Q: The target is tubulin-specific chaperone A: MSLRDLKIKTGVVVRLSKEEKSYHKEVEDQEKRIEKLAANGADSAVLNKEKEVLEESQRMIPDVQKRLKGAYEELRNLVNQKNPSWIGTKELTEAEKTLENVGSEIGAQNQK

The starting nanobody, numbered sequentially like the target, is: QWQLVESGGGLVQAGGSLRLSCTASGRTLSVVNIGWYRQTAGNEREWVAFINLIDNINYADSVKGRFTISRDNAKNTVYLQMNSLKPEDTAVYYCARLYTSNPNSTRYAGWGQGTPVTVSS

Structure prediction before any mutation:
């Protein structure tokens, strides 16, 4: 395992976290579009088509969440090896920061 | 902004029935996925029932045949009809809007305040 591998796996986690947030925003935007269309009197065929598109977008989220969880666990396992050659490197610092930030975000989903 | 409110909880004897309501203000439930969940002290929330924006419905195995989820768009309300209640159904029940078709994917879920249900033996 090299510092390059650590940096690459950190980048995958960061990218997947951003992708998941983007899909959630896209879902919200599509919901608002359908509400606006309904308020403006769009016929049922238009509304049903837009709901089908929205439902398709919602199916993308579980896939990216599964990939994010897998990438997060890989990075965590790599950091937990506690390779002494990595102590004090920027790559280890960024990996640890990423695990803390994304781990917090993953855990926050259960609140009311 | 989403605000969900649960109601209809209470005390009921085993074998009885309750109907829970999940109502939204300001936004329409017809464009979102809604799940019902329940929680006992010291445990994570357990999924119970799910209805998506195109009326696909799923239930947890523990409630199949006893619970029914439905939506009334005119009242902007989702219902959970709970029949043949057992003491193990005792919990605080929550409704949530979900961003996905997977009811176990609750990251970013929007939760109501909960309504307590007690089933006495």
């Amino acid at each position: 395992m090299s510092l390059r591998d650590l940096k690459i796996k950190t980048g995958v986690v960061v990218r997947l976290s951003k992708e998941e947030k983007s899909y959630h925003k896209e879902v919200e935007d599509q919901e608002k579009r359908i509400e606006k269309l309904a308020a403006n009197g769009a016929d049922s065929a238009v509304l049903n088509k837009e709901k089908e598109v929205l439902e398709e977008s919602q199916r993308m989220i579980p896939d990216v969440q599964k990939r994010l969880k897998g990438a997060y666990e890989e990075l965590r396992n790599l950091v937990n090896q506690k390779n002494p050659s990595w102590i004090g490197t920027k790559e280890l610092t960024e990996a640890e920061k990423t695990l803390e930030n994304v781990g917090s975000e993953i855990g926050a989903q259960n609140q009311k | 902004q989403w605000q969900l409110v649960e109601s209809g909880g209470g005390l009921v004897q085993a074998g009885g029935s309750l109907r829970l309501s999940c109502t939204a203000s300001g936004r329409t439930l017809s464009v979102v996925n809604i799940g019902w969940y329940r929680q006992t002290a010291g445990n994570e929330r357990e999924w119970v029932a799910f209805i998506n924006l195109i009326d696909n419905i799923n239930y947890a195995d523990s409630v199949k045949g006893r619970f029914t989820i439905s939506r009334d768009n005119a009242k902007n309300t989702v219902y959970l009809q709970m029949n043949s209640l057992k003491p193990e159904d005792t919990a605080v029940y929550y409704c949530a809007r979900l961003y996905t078709s997977n009811p176990n994917s609750t990251r970013y879920a929007g939760w109501g305040q909960g309504t307590p249900v007690t089933v006495s033996s």

A: Every structure and effect discussed here is predicted, and none comes from measurement.

Q: Does Arg107Glu, in the binder's CDR3, improve complementarity with the target?

A: No, predicted binding worsens. Arg107 forms salt bridges with the target's Glu20 and Glu105 and rests against its Gln109. The variant has no reliable placement, but a negative charge would probably be repelled by those glutamates. The starting design remains the baseline.

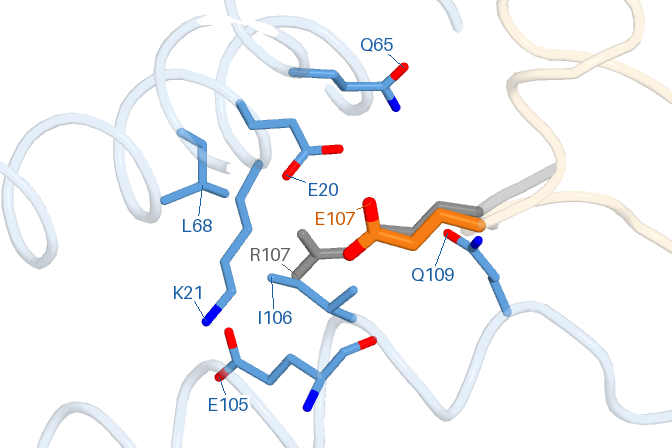
Arg107Glu is overlaid on the earlier pose, with the old side chain gray, the new one orange, and target residues including Glu20, Glu105 and Gln109 blue. Dashes in these pictures mark polar contacts in a single prediction; a bond that most other predictions lack is treated as absent in the text.

Q: What is the net effect of Arg27Tyr in CDR1?

A: A predicted loss in binding. Arg27 pairs with Glu35 on a target helix, and with tyrosine the binder finds no convincing position. A neutral ring cannot replace that salt bridge, which may explain the loss. Arg27 stays.

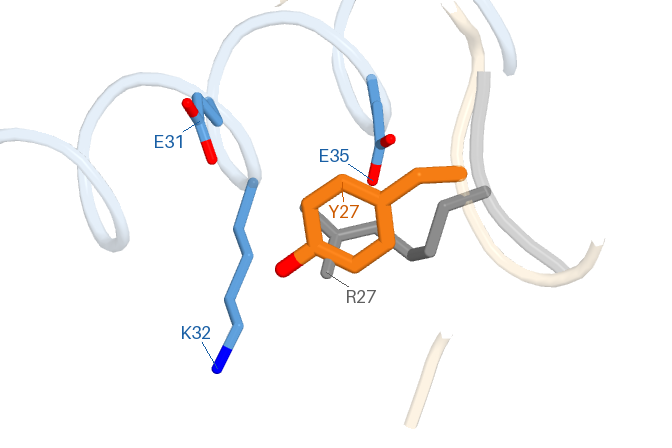
Arg27Tyr is overlaid on the earlier pose beside target Glu31, Lys32 and Glu35.

Q: Tell me whether Leu53Ile, in CDR2, affects binding.

A: It seems to: predicted binding improves. Both side chains lie against the target's Lys51, Leu54 and Glu55, so the local contacts don't explain the gain. Farther away, binder Arg107 gains a hydrogen bond to the backbone of target Glu105 and stops packing against Glu20. Ile53 joins the baseline.

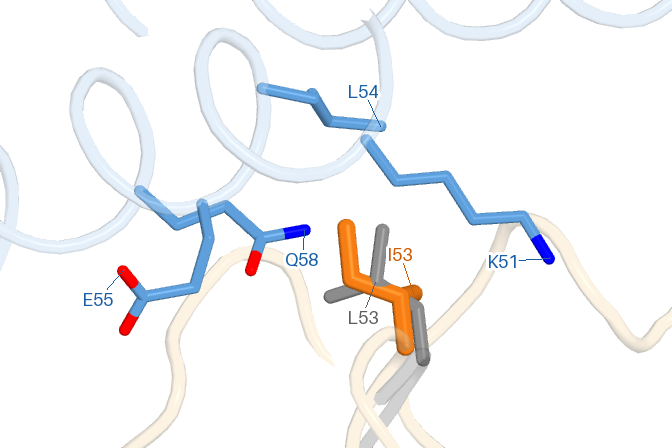
Leu53Ile is shown with target Lys51, Leu54 and Glu55.

Q: Does Ile53Ser improve the fit?

A: No, predicted binding is about the same. The binder adopts a different pose, in which the small, polar serine hydrogen-bonds to target Arg33 instead of covering the patch around Leu54. This therefore says little about how serine suits the original patch. Ile53 stays.

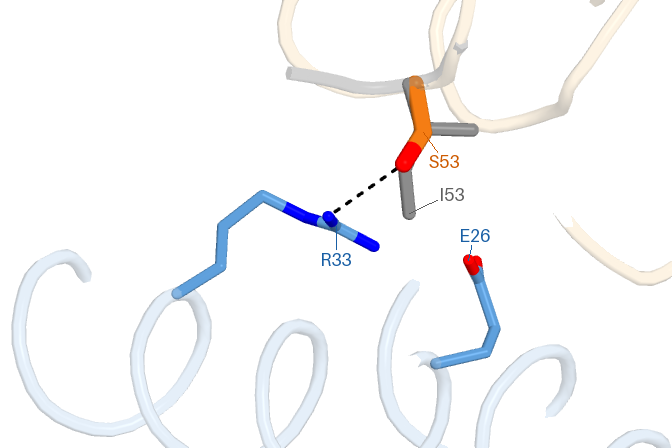
Ile53Ser is shown near target Glu26 and Arg33, with the old binder overlaid on the new pose.

Q: What is the net effect of giving the baseline Val32Ala in CDR1?

A: A large predicted loss. Val32 only grazes target Glu31, yet the alanine variant cannot be placed with confidence. So slight a contact hardly accounts for this. Valine may instead support the shape of its own loop, and it is retained.

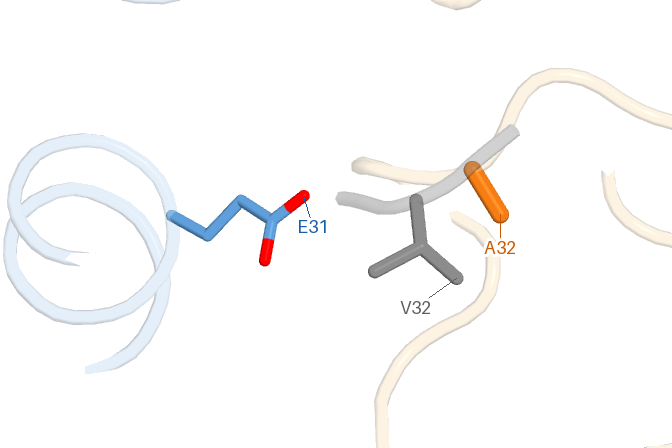
Val32Ala is shown beside target Glu31.

Q: Tell me whether Tyr108Gly, in CDR3, affects binding.

A: It doesn't appear to, in the prediction. Tyr108 leans on target His24, whereas glycine makes no lasting contact, and binder Ile54 also loses touch with target Lys51. The tyrosine ring apparently contributes little, but removing it brings no gain, so the baseline stands.

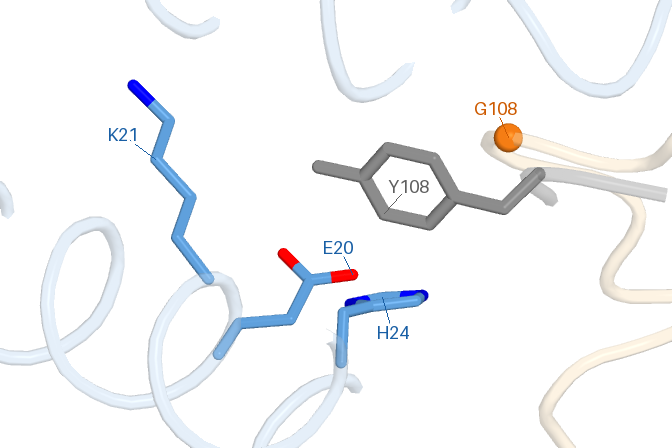
Tyr108Gly is shown with target Glu20, Lys21 and His24.

Q: Does Val32Leu improve complementarity?

A: No, modelled binding worsens. Leucine loses valine's light touch on target Glu31. In CDR3, Tyr99 leaves target Val27, while Ser105 and Arg107 lose their hydrogen bonds to target Gln65 and the Glu105 backbone, respectively. With both smaller and larger replacements faring worse, valine's shape plausibly helps position the binding loops. Val32 stays.

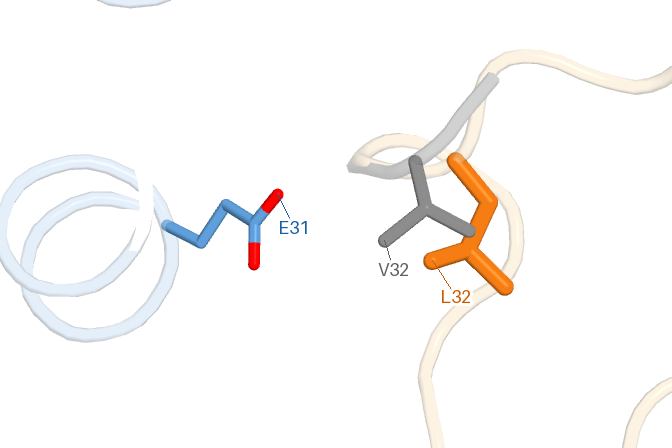
Val32Leu is shown beside target Glu31.

Q: What is the net effect of Ser105Asn in CDR3?

A: A predicted gain in binding. Both residues hydrogen-bond to target Gln65, though asparagine's longer amide side chain may do so with better geometry. Elsewhere, the backbone of binder Ser30 gains a hydrogen bond to target Lys51, while binder Ile54 loses contact with that lysine. Asn105 is carried forward alongside Ile53.

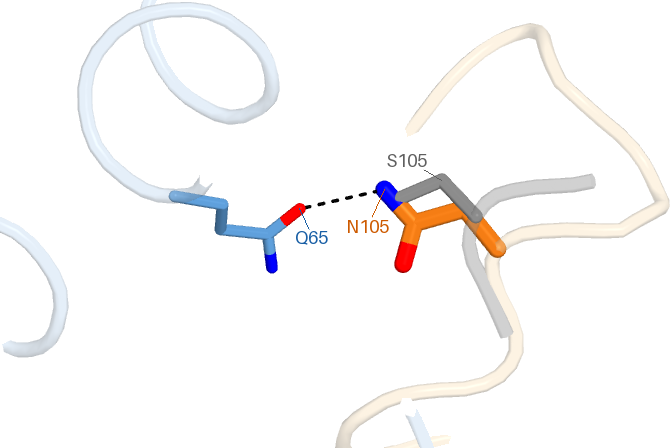
Ser105Asn is shown with target Gln65.

Q: Tell me whether Tyr108Trp changes how the nanobody binds.

A: It seems to: computed binding improves. Where tyrosine meets only target His24, tryptophan spans Glu20, His24 and Ile61, and binder Tyr99 gains a hydrogen bond to that histidine. The larger ring probably covers helical surface that tyrosine cannot, which would fit with tyrosine being dispensable earlier. Trp108 enters the baseline.

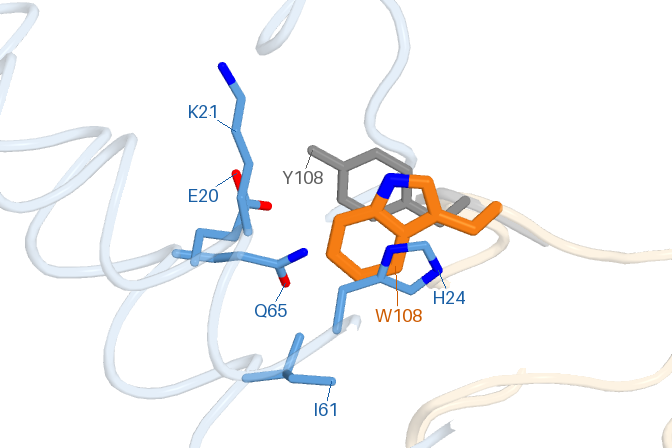
Tyr108Trp is shown with target Glu20, His24 and Ile61.

Q: Does Arg27Asn improve the interface?

A: No, predicted binding is far worse. In the baseline, Arg27 forms salt bridges with both Glu31 and Glu35 of the target. The shorter, neutral asparagine just brushes Glu35, and the binder shifts. Together with the tyrosine result, this suggests that the acidic patch needs a long, positively charged partner. Arg27 stays.

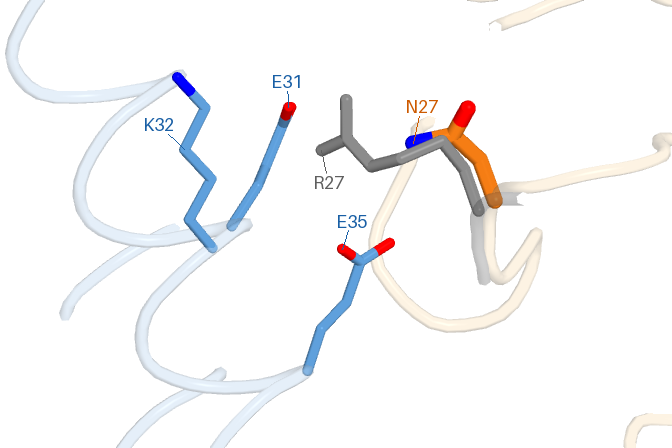
Arg27Asn is shown with target Glu31, Lys32 and Glu35.

Q: What is the net effect of Ile53Leu, which restores the starting residue?

A: Essentially none is predicted. Either isomer sits against target Lys51, Leu54 and Glu55. Isoleucine's earlier advantage does not reappear in this background, and the contacts don't say why. The baseline keeps Ile53.

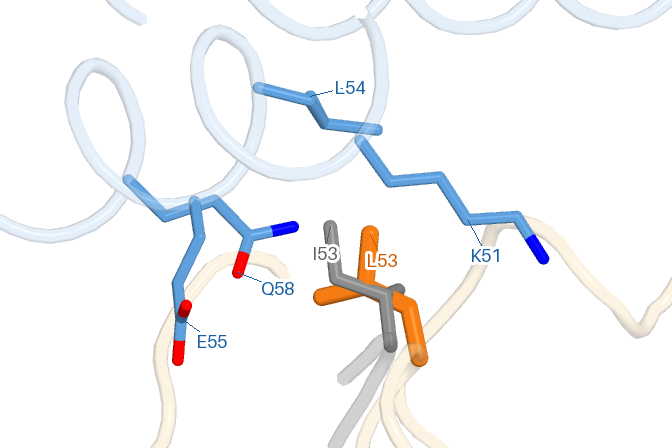
Ile53Leu is shown with target Lys51, Leu54 and Glu55.

Q: Tell me whether Asn105Gly affects binding.

A: It seems to: predicted binding weakens sharply. Glycine has no side chain to hold the hydrogen bond to target Gln65. Binder Tyr99 also loses its bond to target His24, and binder Trp108 comes away from target Glu20 and His24. Losing a polar anchor while adding backbone flexibility may unsettle much of CDR3. Asn105 stays.

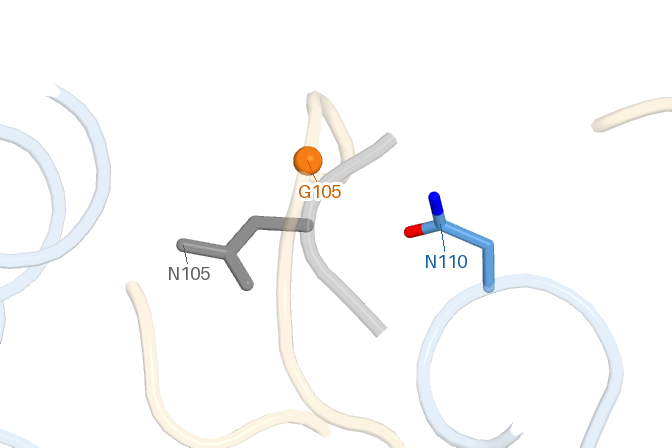
Asn105Gly is shown near target Asn110, with the old binder overlaid on the new pose.

Q: Does Arg107Tyr improve complementarity?

A: No, binding is expected to worsen. Arginine forms a salt bridge with target Glu20 and touches Gln109. Tyrosine lies against both, plus target Ala108, but has no charge to pair. The bond from binder Tyr99 to target His24 also goes, as does the contact from binder Trp108 to target Ile61. Extra packing seems a poor substitute for charge here, and Arg107 remains.

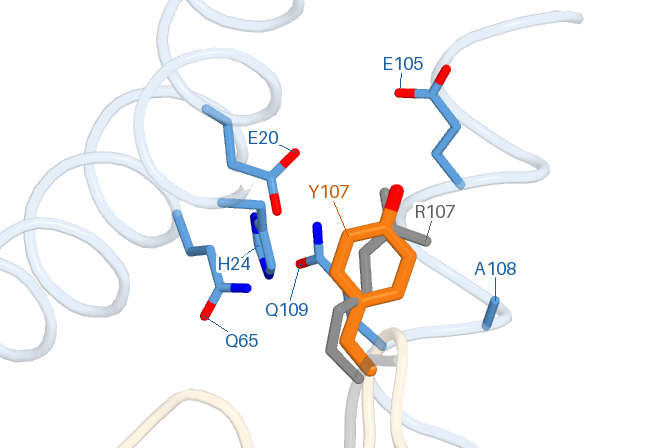
Arg107Tyr is shown with target Glu20, Ala108 and Gln109.

Q: What is the net effect of the neighboring mutation, Thr106Tyr?

A: A large loss in modelled binding. Threonine has no stable target contact, whereas tyrosine reaches Gln109 in a target loop. Binder Trp108 picks up target Lys21 but loses Ile61, and binder Tyr99 loses its bond to target His24. The bulky ring may gain its contact by displacing more useful neighbors. Thr106 stays.

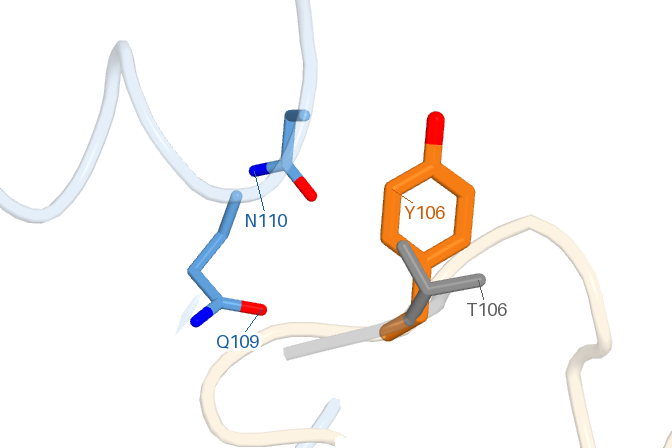
Thr106Tyr is shown with target Gln109 and Asn110.

Q: Tell me whether Arg107Lys makes a difference.

A: It doesn't appear to: predicted binding is about level. Lysine preserves the salt bridge to target Glu20 and the contact with Gln109, and adds a hydrogen bond to the Glu105 backbone. Set beside the glutamate and tyrosine rounds, this suggests that positive charge matters more than which residue carries it. The baseline keeps arginine.

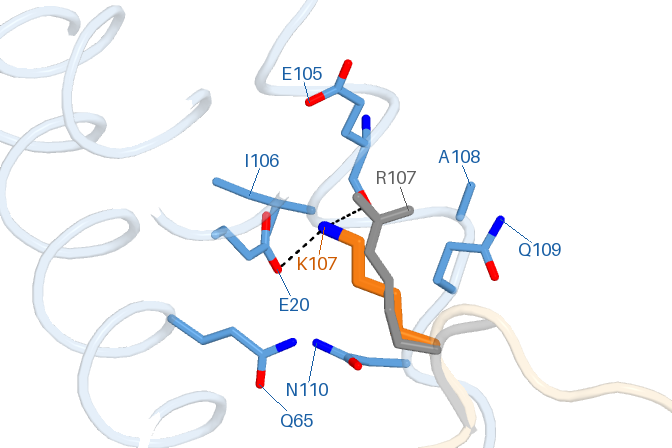
Arg107Lys is shown with target Glu20, Glu105 and Gln109.

Q: Does Tyr99Ser, in CDR3, improve the fit?

A: No, predicted binding is much worse. Tyr99 lies across the target's His24, Val27 and Glu28, hydrogen-bonding to His24 and Glu28. Serine keeps only the His24 bond. Binder Thr100 and Trp108 also lose target Pro62 and Ile61, respectively. New contacts from binder Ser101, Asn102 and Arg107 to target Arg59, Pro62 and Glu105 do not compensate, probably because a small hydroxyl side chain cannot cover the helix as the ring does. Tyr99 stays.

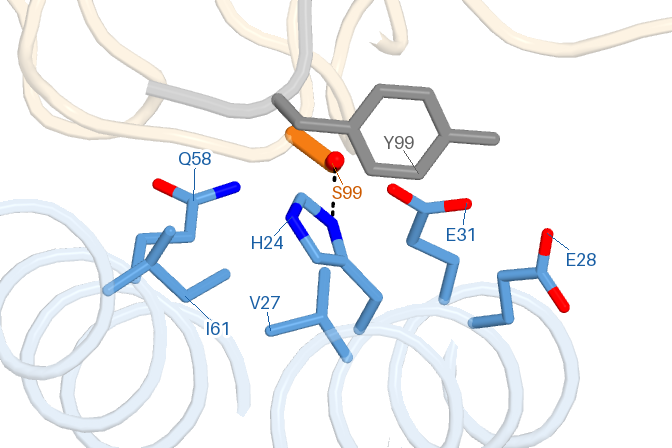
Tyr99Ser is shown with target His24, Val27 and Glu28.

Q: Which design comes out best overall?

A: The one carrying Leu53Ile, Ser105Asn and Tyr108Trp, which is predicted to bind far better than the start: QWQLVESGGGLVQAGGSLRLSCTASGRTLSVVNIGWYRQTAGNEREWVAFINIIDNINYADSVKGRFTISRDNAKNTVYLQMNSLKPEDTAVYYCARLYTSNPNNTRWAGWGQGTPVTVSS

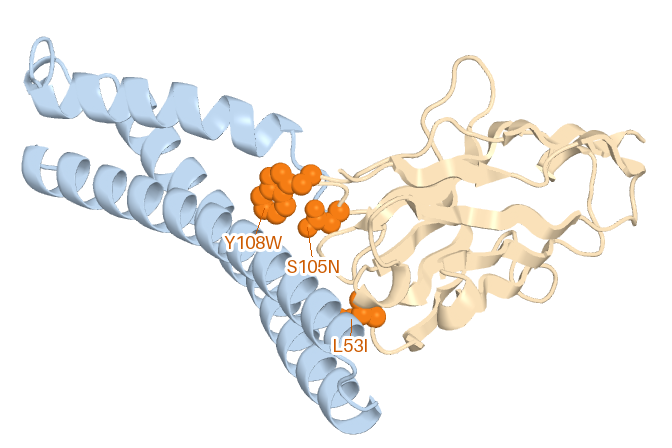
The final complex shows the target in pale blue and the binder in pale orange, with side chains that differ from the start as orange spheres.

Q: What does this target want from a binder?

A: The predictions favor positive charges facing its acidic helices: binder Arg27 at target Glu31 and Glu35, and arginine or lysine at binder position 107 for target Glu20. They also favor the binder's aromatic Tyr99 and Trp108 around target His24, and a hydrogen-bonding side chain at binder position 105, asparagine being the best tried, for target Gln65. Isoleucine or leucine at binder position 53 suits the patch around target Leu54. The binder's Thr28, Val31, Asn33, Ile54, Arg97 and Thr100 make contacts too, but their preferences are untested.

On the binder, the predictions argue against removing the positive charge at 27 or 107, shrinking Tyr99 to serine, or putting glycine at 105. They also disfavor resizing Val32 or placing a bulky ring at 106, even though the original residues there have little or no contact with the target.